Designing a minibinder against an Hsp20/alpha crystallin family protein

The surface this binder covered had two parts: a helical stretch of the target rich in phenylalanine, leucine and valine, and a neighboring patch of strands and loops where nonpolar and charged side chains mingled. The target was an Hsp20/alpha crystallin family protein from the TACK group, and the binder was an 84-residue, three-helix design. All structures and binding changes described here were computed, and none was observed in an experiment.

Target sequence: MFRGVKGVSERRRKSIFEIFEEFLGHVDKVFEELVGVTPFETPLCDISKRELKPLVHISETEDEVVVTIDLPYVRKEDIKLSANENMLKVEAPARQRIKLRRWGPYQREVEFECFRRTITLPTLVDPEGAKARFKDGILQVFLPKKIYGYKIAVE

Starting binder: QNIIFKKMIKLQEVLIKLLERLIEKLEESDEDNEEIIKKAKEYLKKMKKLLKEVKKSKNNGDDPRAGLYIAKQEFIDIIQDISQ

A model of the two together, with the target as the first chain:
């Protein structure tokens, strides 16, 4: 006759669906914080195009944005790097195919031939002042922050 | 120099921890999910083995950094398989 009281004194049980939804939200947050991939961004790889999004780290000093990009198997002369005030784009063919071993249920090996990524910068920069260096498979891009305002001399 | 590699290692460690917490929550659930828990524990074992191999840096004939690149979609695929 009476259903049990839905009480404040009882802990609410989560369904398996709710448990997985909460878990997937945490996974998305971890990837945003550690890798910089937004929930709506394309995956880190595009199997059909054989492209990888290179791993990046972004740091700031007072005067610069420093973008560090992991490009194993890439030659310096093959890197295409461009920037505007709020984005940095990198493209580079790999000298050899990159095999990724999957640890999912079907464990397929996939091969990739190039890196491609567009990176949103945390603040506006001056791309004309940008500098880049490449060593040991690591590309560092130094982007001066855009300066607003000018000193006006009083004569 | 190795800041990207350290981030990838940390990413894998955090994903392992998240999977461990998922298993704990499934074990606390009143629903019949023994097979789901078994699958999740199998994947947890595989993830820990792979991470151990990657930390050795010399490990498996391919570039170990390549093994870390496809974590998100693969992890989602694993979770979907577990939830079936």
């Amino acid at each position: 006759m009476f259903r049990g009281v839905k009480g404040v004194s009882e802990r609410r049980r989560k369904s398996i669906f709710e448990i997985f939804e909460e878990f997937l939200g945490h996974v998305d947050k971890v990837f945003e914080e550690l890798v910089g991939v937004t929930p709506f961004e394309t995956p880190l790889c595009d199997i059909s195009k054989r492209e990888l999004k290179p791993l990046v780290h972004i740091s700031e000093t007072e005067d610069e944005v420093v973008v560090t990009i992991d490009l194993p198997y890439v030659r310096k002369e093959d890197i295409k790097l461009s920037a505007n005030e709020n984005m940095l784009k990198v493209e580079a063919p790999a000298r050899q195919r990159i095999k990724l071993r999957r640890w999912g249920p079907y464990q397929r090996e996939v091969e990739f031939e190039c890196f491609r990524r567009t990176i949103t910068l945390p603040t506006l920069v001056d791309p004309e002042g940008a500098k880049a260096r490449f060593k040991d498979g690591i590309l560092q891009v130094f982007l001066p922050k855009k300066i607003y305002g000018y000193k006006i001399a009083v004569e | 120099q190795n800041i990207i590699f350290k981030k990838m290692i940390k990413l894998q460690e955090v994903l392992i921890k998240l999977l461990e917490r998922l298993i704990e929550k499934l074990e606390e659930s009143d629903e019949d999910n023994e097979e789901i828990i078994k699958k999740a524990k199998e994947y947890l074992k595989k993830m820990k083995k792979l991470l151990k191999e990657v930390k050795k840096s010399k490990n498996n004939g391919d570039d170990p950094r390549a093994g870390l690149y496809i974590a998100k979609q693969e992890f989602i695929d694993i979770i979907q398989d577990i939830s079936q």

At the outset, the binder's first helix ran along target Phe23, Val27, Phe31 and Leu34, while its third reached from target Asp70 and Leu55 across to Phe20. This design served as the current lead until a candidate surpassed it.

Under L50E/E74P/S83T, predicted affinity moved downward. Binder Leu50 had rested on target Trp103, Glu74 had formed a salt bridge with target Arg102, and Ser83 had touched target Phe20. The candidate could not be placed reliably, so its contacts were unknown. Proline removes the charge at 74 and tends to break helices, making it a plausible but unproven culprit.

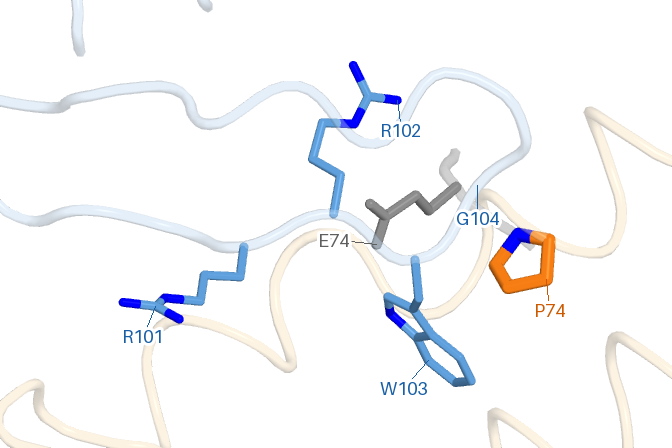
E74P laid onto the earlier pose near target Arg102 and Trp103, with the old side chain gray, the new one orange and target residues blue. Each close-up shows one of several predicted models, with close polar atoms joined by dashes; a bond that most other predictions lack is treated as absent in the text.

In this model, D62E appeared to leave the binder no better or worse at binding. Binder Asp62 had no lasting partner, whereas the longer glutamate reached target Arg101. Exposed salt bridges often gain little over contact with water, which may explain the result. The change was not kept.

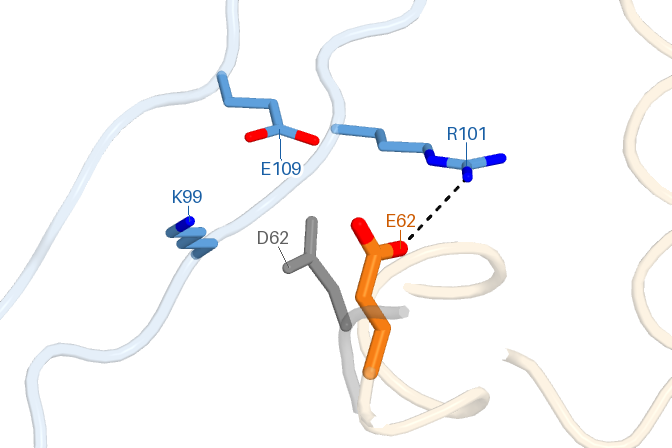
D62E beside target Lys99, Arg101 and Glu109.

Following S83Y, computed affinity held at about the level of the current lead. The binder's serine had touched only target Phe20; tyrosine also covered Ile16 and Phe17, and binder Glu53 paired with target Arg101. These extra contacts brought no evident benefit, and serine stayed.

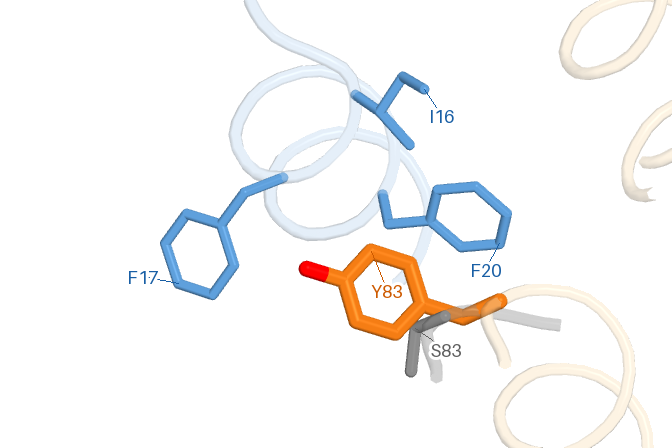
S83Y with target Ile16, Phe17 and Phe20.

Honestly, the L22F/D30E/I79V candidate looked like a step backward in the prediction. Binder Leu22 and Ile79 had both pressed against target Phe20 and Phe23, Ile79 also against Leu24, and binder Asp30 had paired with target Arg13. No dependable pose emerged to show which change did the harm.

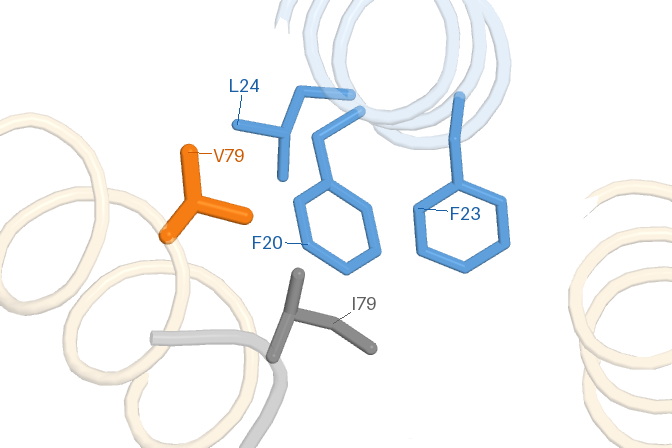
I79V laid onto the earlier pose, with target Phe20, Phe23 and Leu24.

In the S29T/E42K/I78Q candidate, the modelled association was stronger, and it became the current lead. Binder position 29 only grazed target Lys14 and Ile19 either way, and 42 had no regular partner. Gln78 kept the isoleucine's contact with target Gly104 but left Trp103, while binder Glu74 stopped packing against target Arg102. Nothing in these contacts accounted for the gain.

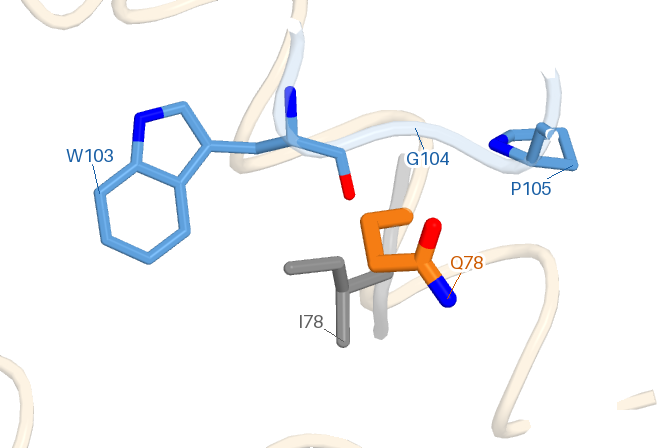
I78Q near target Trp103, Gly104 and Pro105.

For E31P/D62N, we expected weaker binding than the current lead's. Binder Glu31 had packed against target Ile16 and hydrogen-bonded to its backbone, and proline did neither. The Asp30 salt bridge to target Arg13 also went, although binder Thr29 settled against target Ile19. Position 62 was unengaged before and after, so a loosened binder loop seemed the likelier cause.

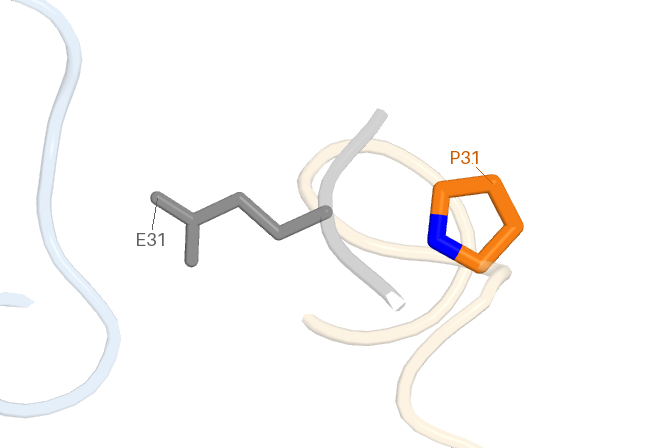
E31P, with the old binder laid onto the new pose and no target residue near enough to draw.

Under L22F/Q73I, predicted affinity moved upward. Binder Phe22 retained target Phe20 and Phe23 and added Ile19. Binder Gln73 had merely brushed target Pro43, but isoleucine nestled against Leu44, Cys45 and Leu100, a good match for a nonpolar side chain. The pose shifted too: binder Asp62 now met target Pro72 and the backbone of Tyr73, while binder Asp30 lost target Arg13. Better nonpolar packing probably helped, though neither change was isolated and L22F had earlier been part of a losing combination. Both were carried forward.

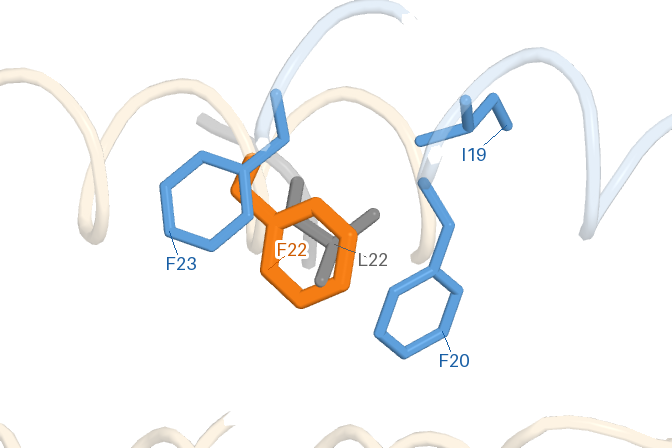
L22F against target Ile19, Phe20 and Phe23.

In this model, I36V/I73M/I79M appeared to leave the binder far worse at binding. The binder's three isoleucines had covered target Phe20 (from 36), Leu44, Cys45 and Leu100 (from 73), and Phe23 (from 79). The candidate's placement was too uncertain to interpret. All the replacements were nonpolar, which suggested that side-chain shape mattered as well as hydrophobicity.

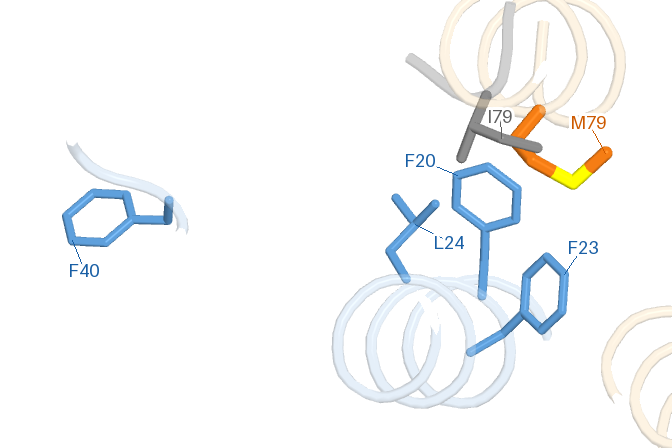
I79M with target Phe20, Phe23, Leu24 and Phe40.

Following R65A, computed affinity decreased relative to the current lead. Binder Arg65 had formed a salt bridge with target Asp70, hydrogen-bonded to the backbone of Asp136 and Gly137, and lain against Ile138. Alanine scarcely reached Asp70, and binder Asp62 lost its hold on target Tyr73. Since this was a lone change, arginine's reach and polar network were the natural explanation, and new packing elsewhere did not compensate.

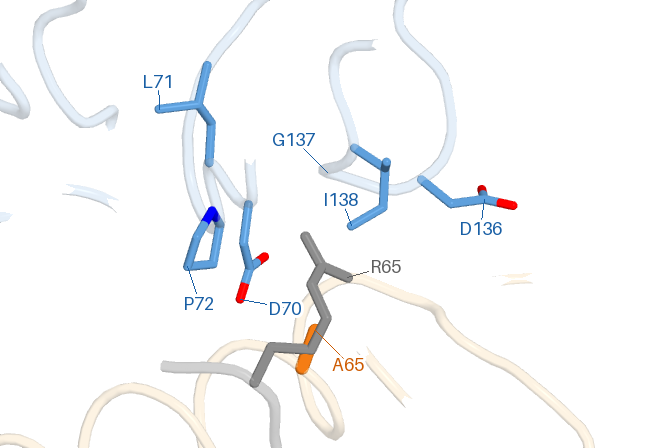
R65A with target Asp70, Asp136, Gly137 and Ile138.

The Y69F/I70L candidate, frankly, looked like a wash in the prediction. Binder Phe69 stayed on target Leu52 and Leu55 but gave up the tyrosine's hydrogen bonds to the backbone of Leu44 and Lys53. Binder Leu70 kept target Ile98 and Leu100 while losing Phe112. The ring at 69 apparently mattered more than its hydroxyl, unless the changes offset each other. Neither was adopted.

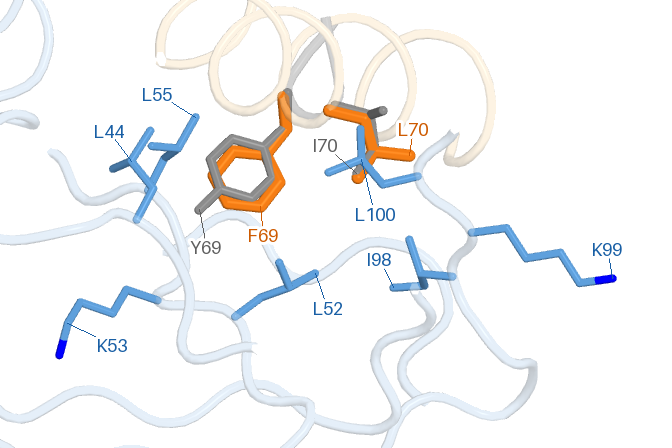
Y69F and I70L with target Leu44, Leu52, Lys53, Leu55, Ile98 and Leu100.

In the L11F/Y69R candidate, the modelled association was much weaker than in the current lead. Binder Leu11 had sat among target Val30, Phe31, Leu34 and Val35, and Tyr69 against target Leu52 and Leu55. There was no trustworthy new pose. Crowding at 11 or a charge among the leucines at 69 could each have been responsible.

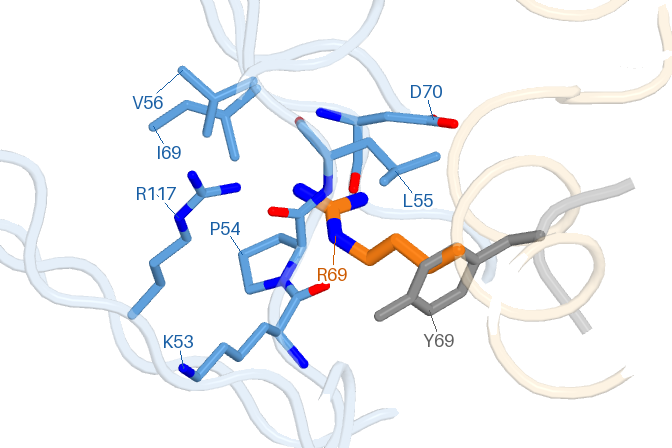
Y69R laid onto the earlier pose, with target Lys53, Leu55, Asp70 and Arg117.

For F22W/K46F/I73V, we expected far weaker binding than the current lead's. Binder Trp22 touched the same target residues as phenylalanine, gaining no partner for its bulk. Phe46 lost the lysine's contact with target Trp103, and the shorter Val73 kept target Cys45 but let go of Leu44 and Leu100. Binder Leu11 also slipped off target Val30 and Val35. Thinner packing probably outweighed new contacts at binder Tyr69, though the blame could not be divided.

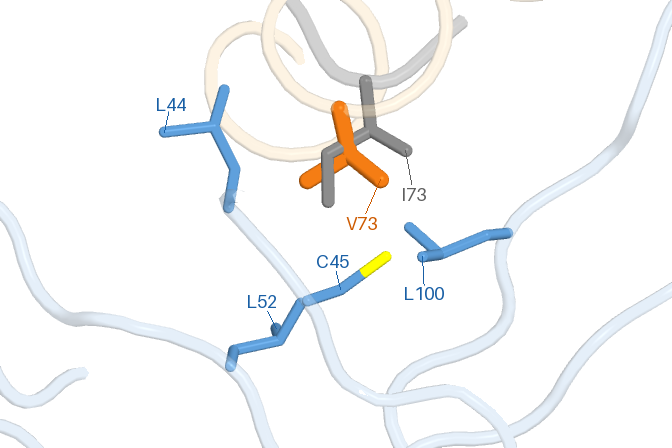
I73V with target Leu44, Cys45, Leu52 and Leu100.

Under L11Y, predicted affinity moved sharply downward. The binder's leucine had fitted between target Val30, Phe31, Leu34 and Val35; with tyrosine, no convincing complex was found. This isolated position 11 as sensitive. The earlier phenylalanine there had also accompanied a large loss, so ring bulk was a likelier problem than the hydroxyl alone.

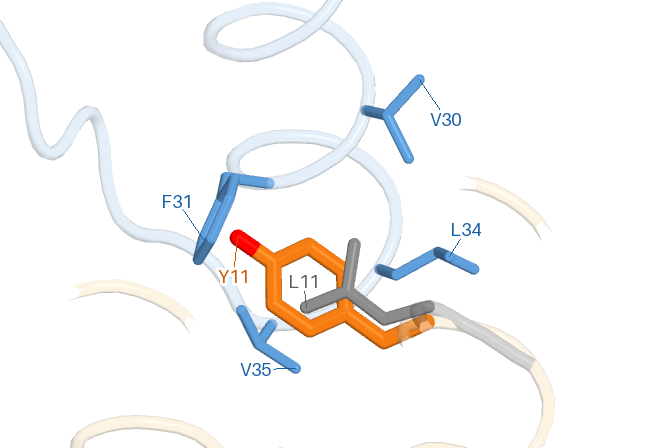
L11Y laid onto the earlier pose, with target Val30, Phe31, Leu34 and Val35.

In this model, K72M appeared to leave the binder better at binding, and it became the current lead. Binder Lys72 had lain against target Phe31, no longer forming its original salt bridge with Asp28. Methionine kept Phe31 and added Leu44 and Leu55, and binder Phe75 also came onto Phe31. An uncharged side chain of similar length presumably filled this oily site without the cost of burying a charge.

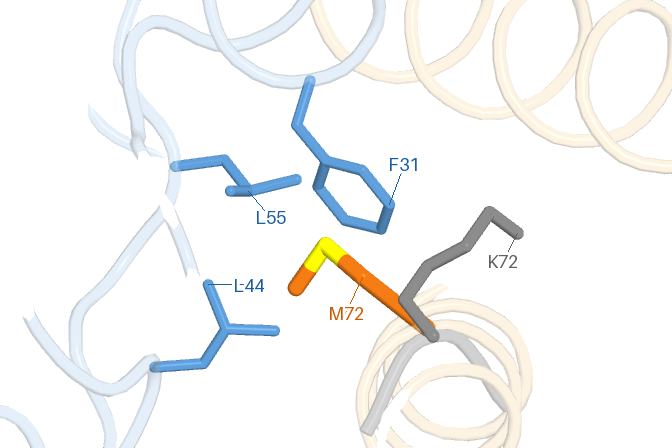
K72M among target Phe31, Leu44 and Leu55.

Following N2H/D62E/I79V, computed affinity fell below the current lead's. Binder His2 hardly met target Ile138, on which asparagine had rested. Binder Asp62 had been holding target Pro72, Tyr73 and Arg95, and glutamate lost that grip. D62E had been neutral earlier, but the aspartate then had no partners to lose. Binder Val79 kept target Phe23 and found Phe40, yet left Phe20 and Leu24. Any of these losses might have contributed.

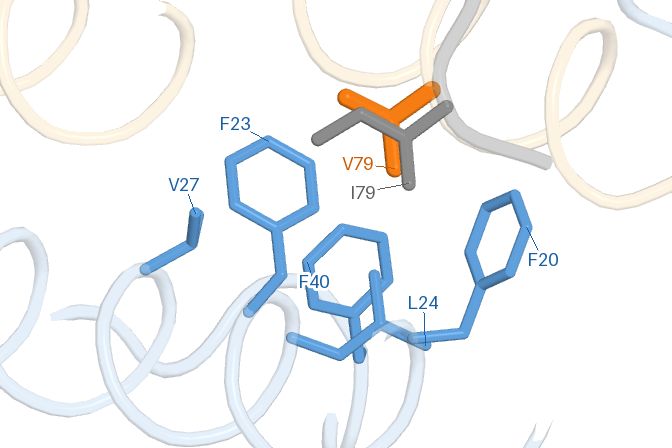
I79V with target Phe20, Phe23, Leu24 and Phe40.

In the prediction, F22Y/F75Y/Q78D honestly looked like a setback. Binder Tyr22 preserved the contacts with target Ile19, Phe20 and Phe23. Tyr75, however, lost the phenylalanine's packing on target Val27 and Phe31, Asp78 lost the glutamine's contact with target Trp103, and binder Asp62 drew away from target Pro72 and Tyr73. Added polarity probably suited these nonpolar surfaces poorly, though no single change could be blamed.

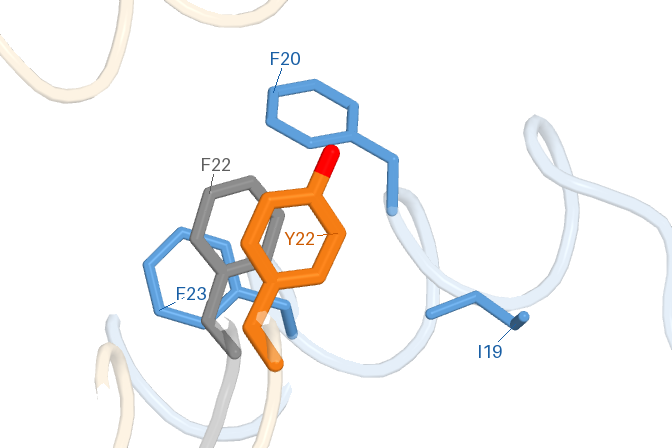
F22Y with target Ile19, Phe20 and Phe23.

The best design overall was therefore the one completed by K72M. It carried L22F/S29T/E42K/K72M/Q73I/I78Q and was predicted to bind far better than the starting design, with a confidently modelled interface.

Final binder: QNIIFKKMIKLQEVLIKLLERFIEKLEETDEDNEEIIKKAKKYLKKMKKLLKEVKKSKNNGDDPRAGLYIAMIEFIDQIQDISQ

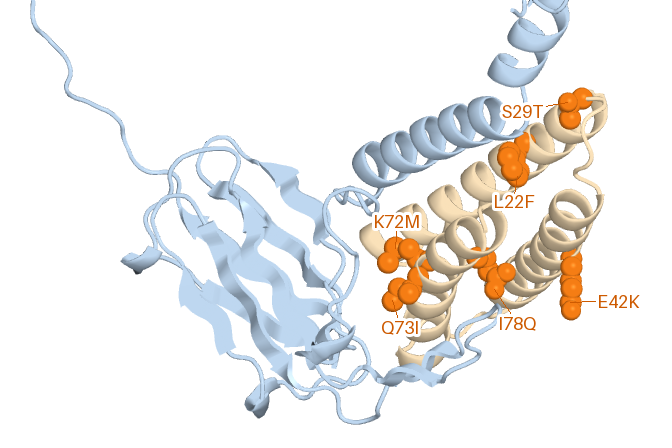
The whole final complex, with the target pale blue, the binder pale orange and side chains that differ from the start shown as orange spheres.

Taken together, the predictions favored closely fitted nonpolar packing backed by a few polar anchors. Lone changes gave the firmest guidance: leucine at binder position 11 against target Val30 to Val35, methionine at 72 against target Phe31, Leu44 and Leu55, and arginine at 65 facing target Asp70. Combined changes supported, less certainly, phenylalanine at binder 22 and isoleucine at 79 over target Phe20 and Phe23, isoleucine at 73 by target Leu44, phenylalanine at 75 on target Val27 and Phe31, and an aromatic ring at 69 by target Leu55. They also favored keeping binder Glu31 at target Ile16 and, in the final pose, Asp62 at target Tyr73 and Arg95. The things to avoid were aromatic bulk at 11, loss of the arginine at 65 and, more tentatively, proline at 31 or 74, reshaping the isoleucines at 73 and 79, and polar groups pressed against the target's nonpolar patches.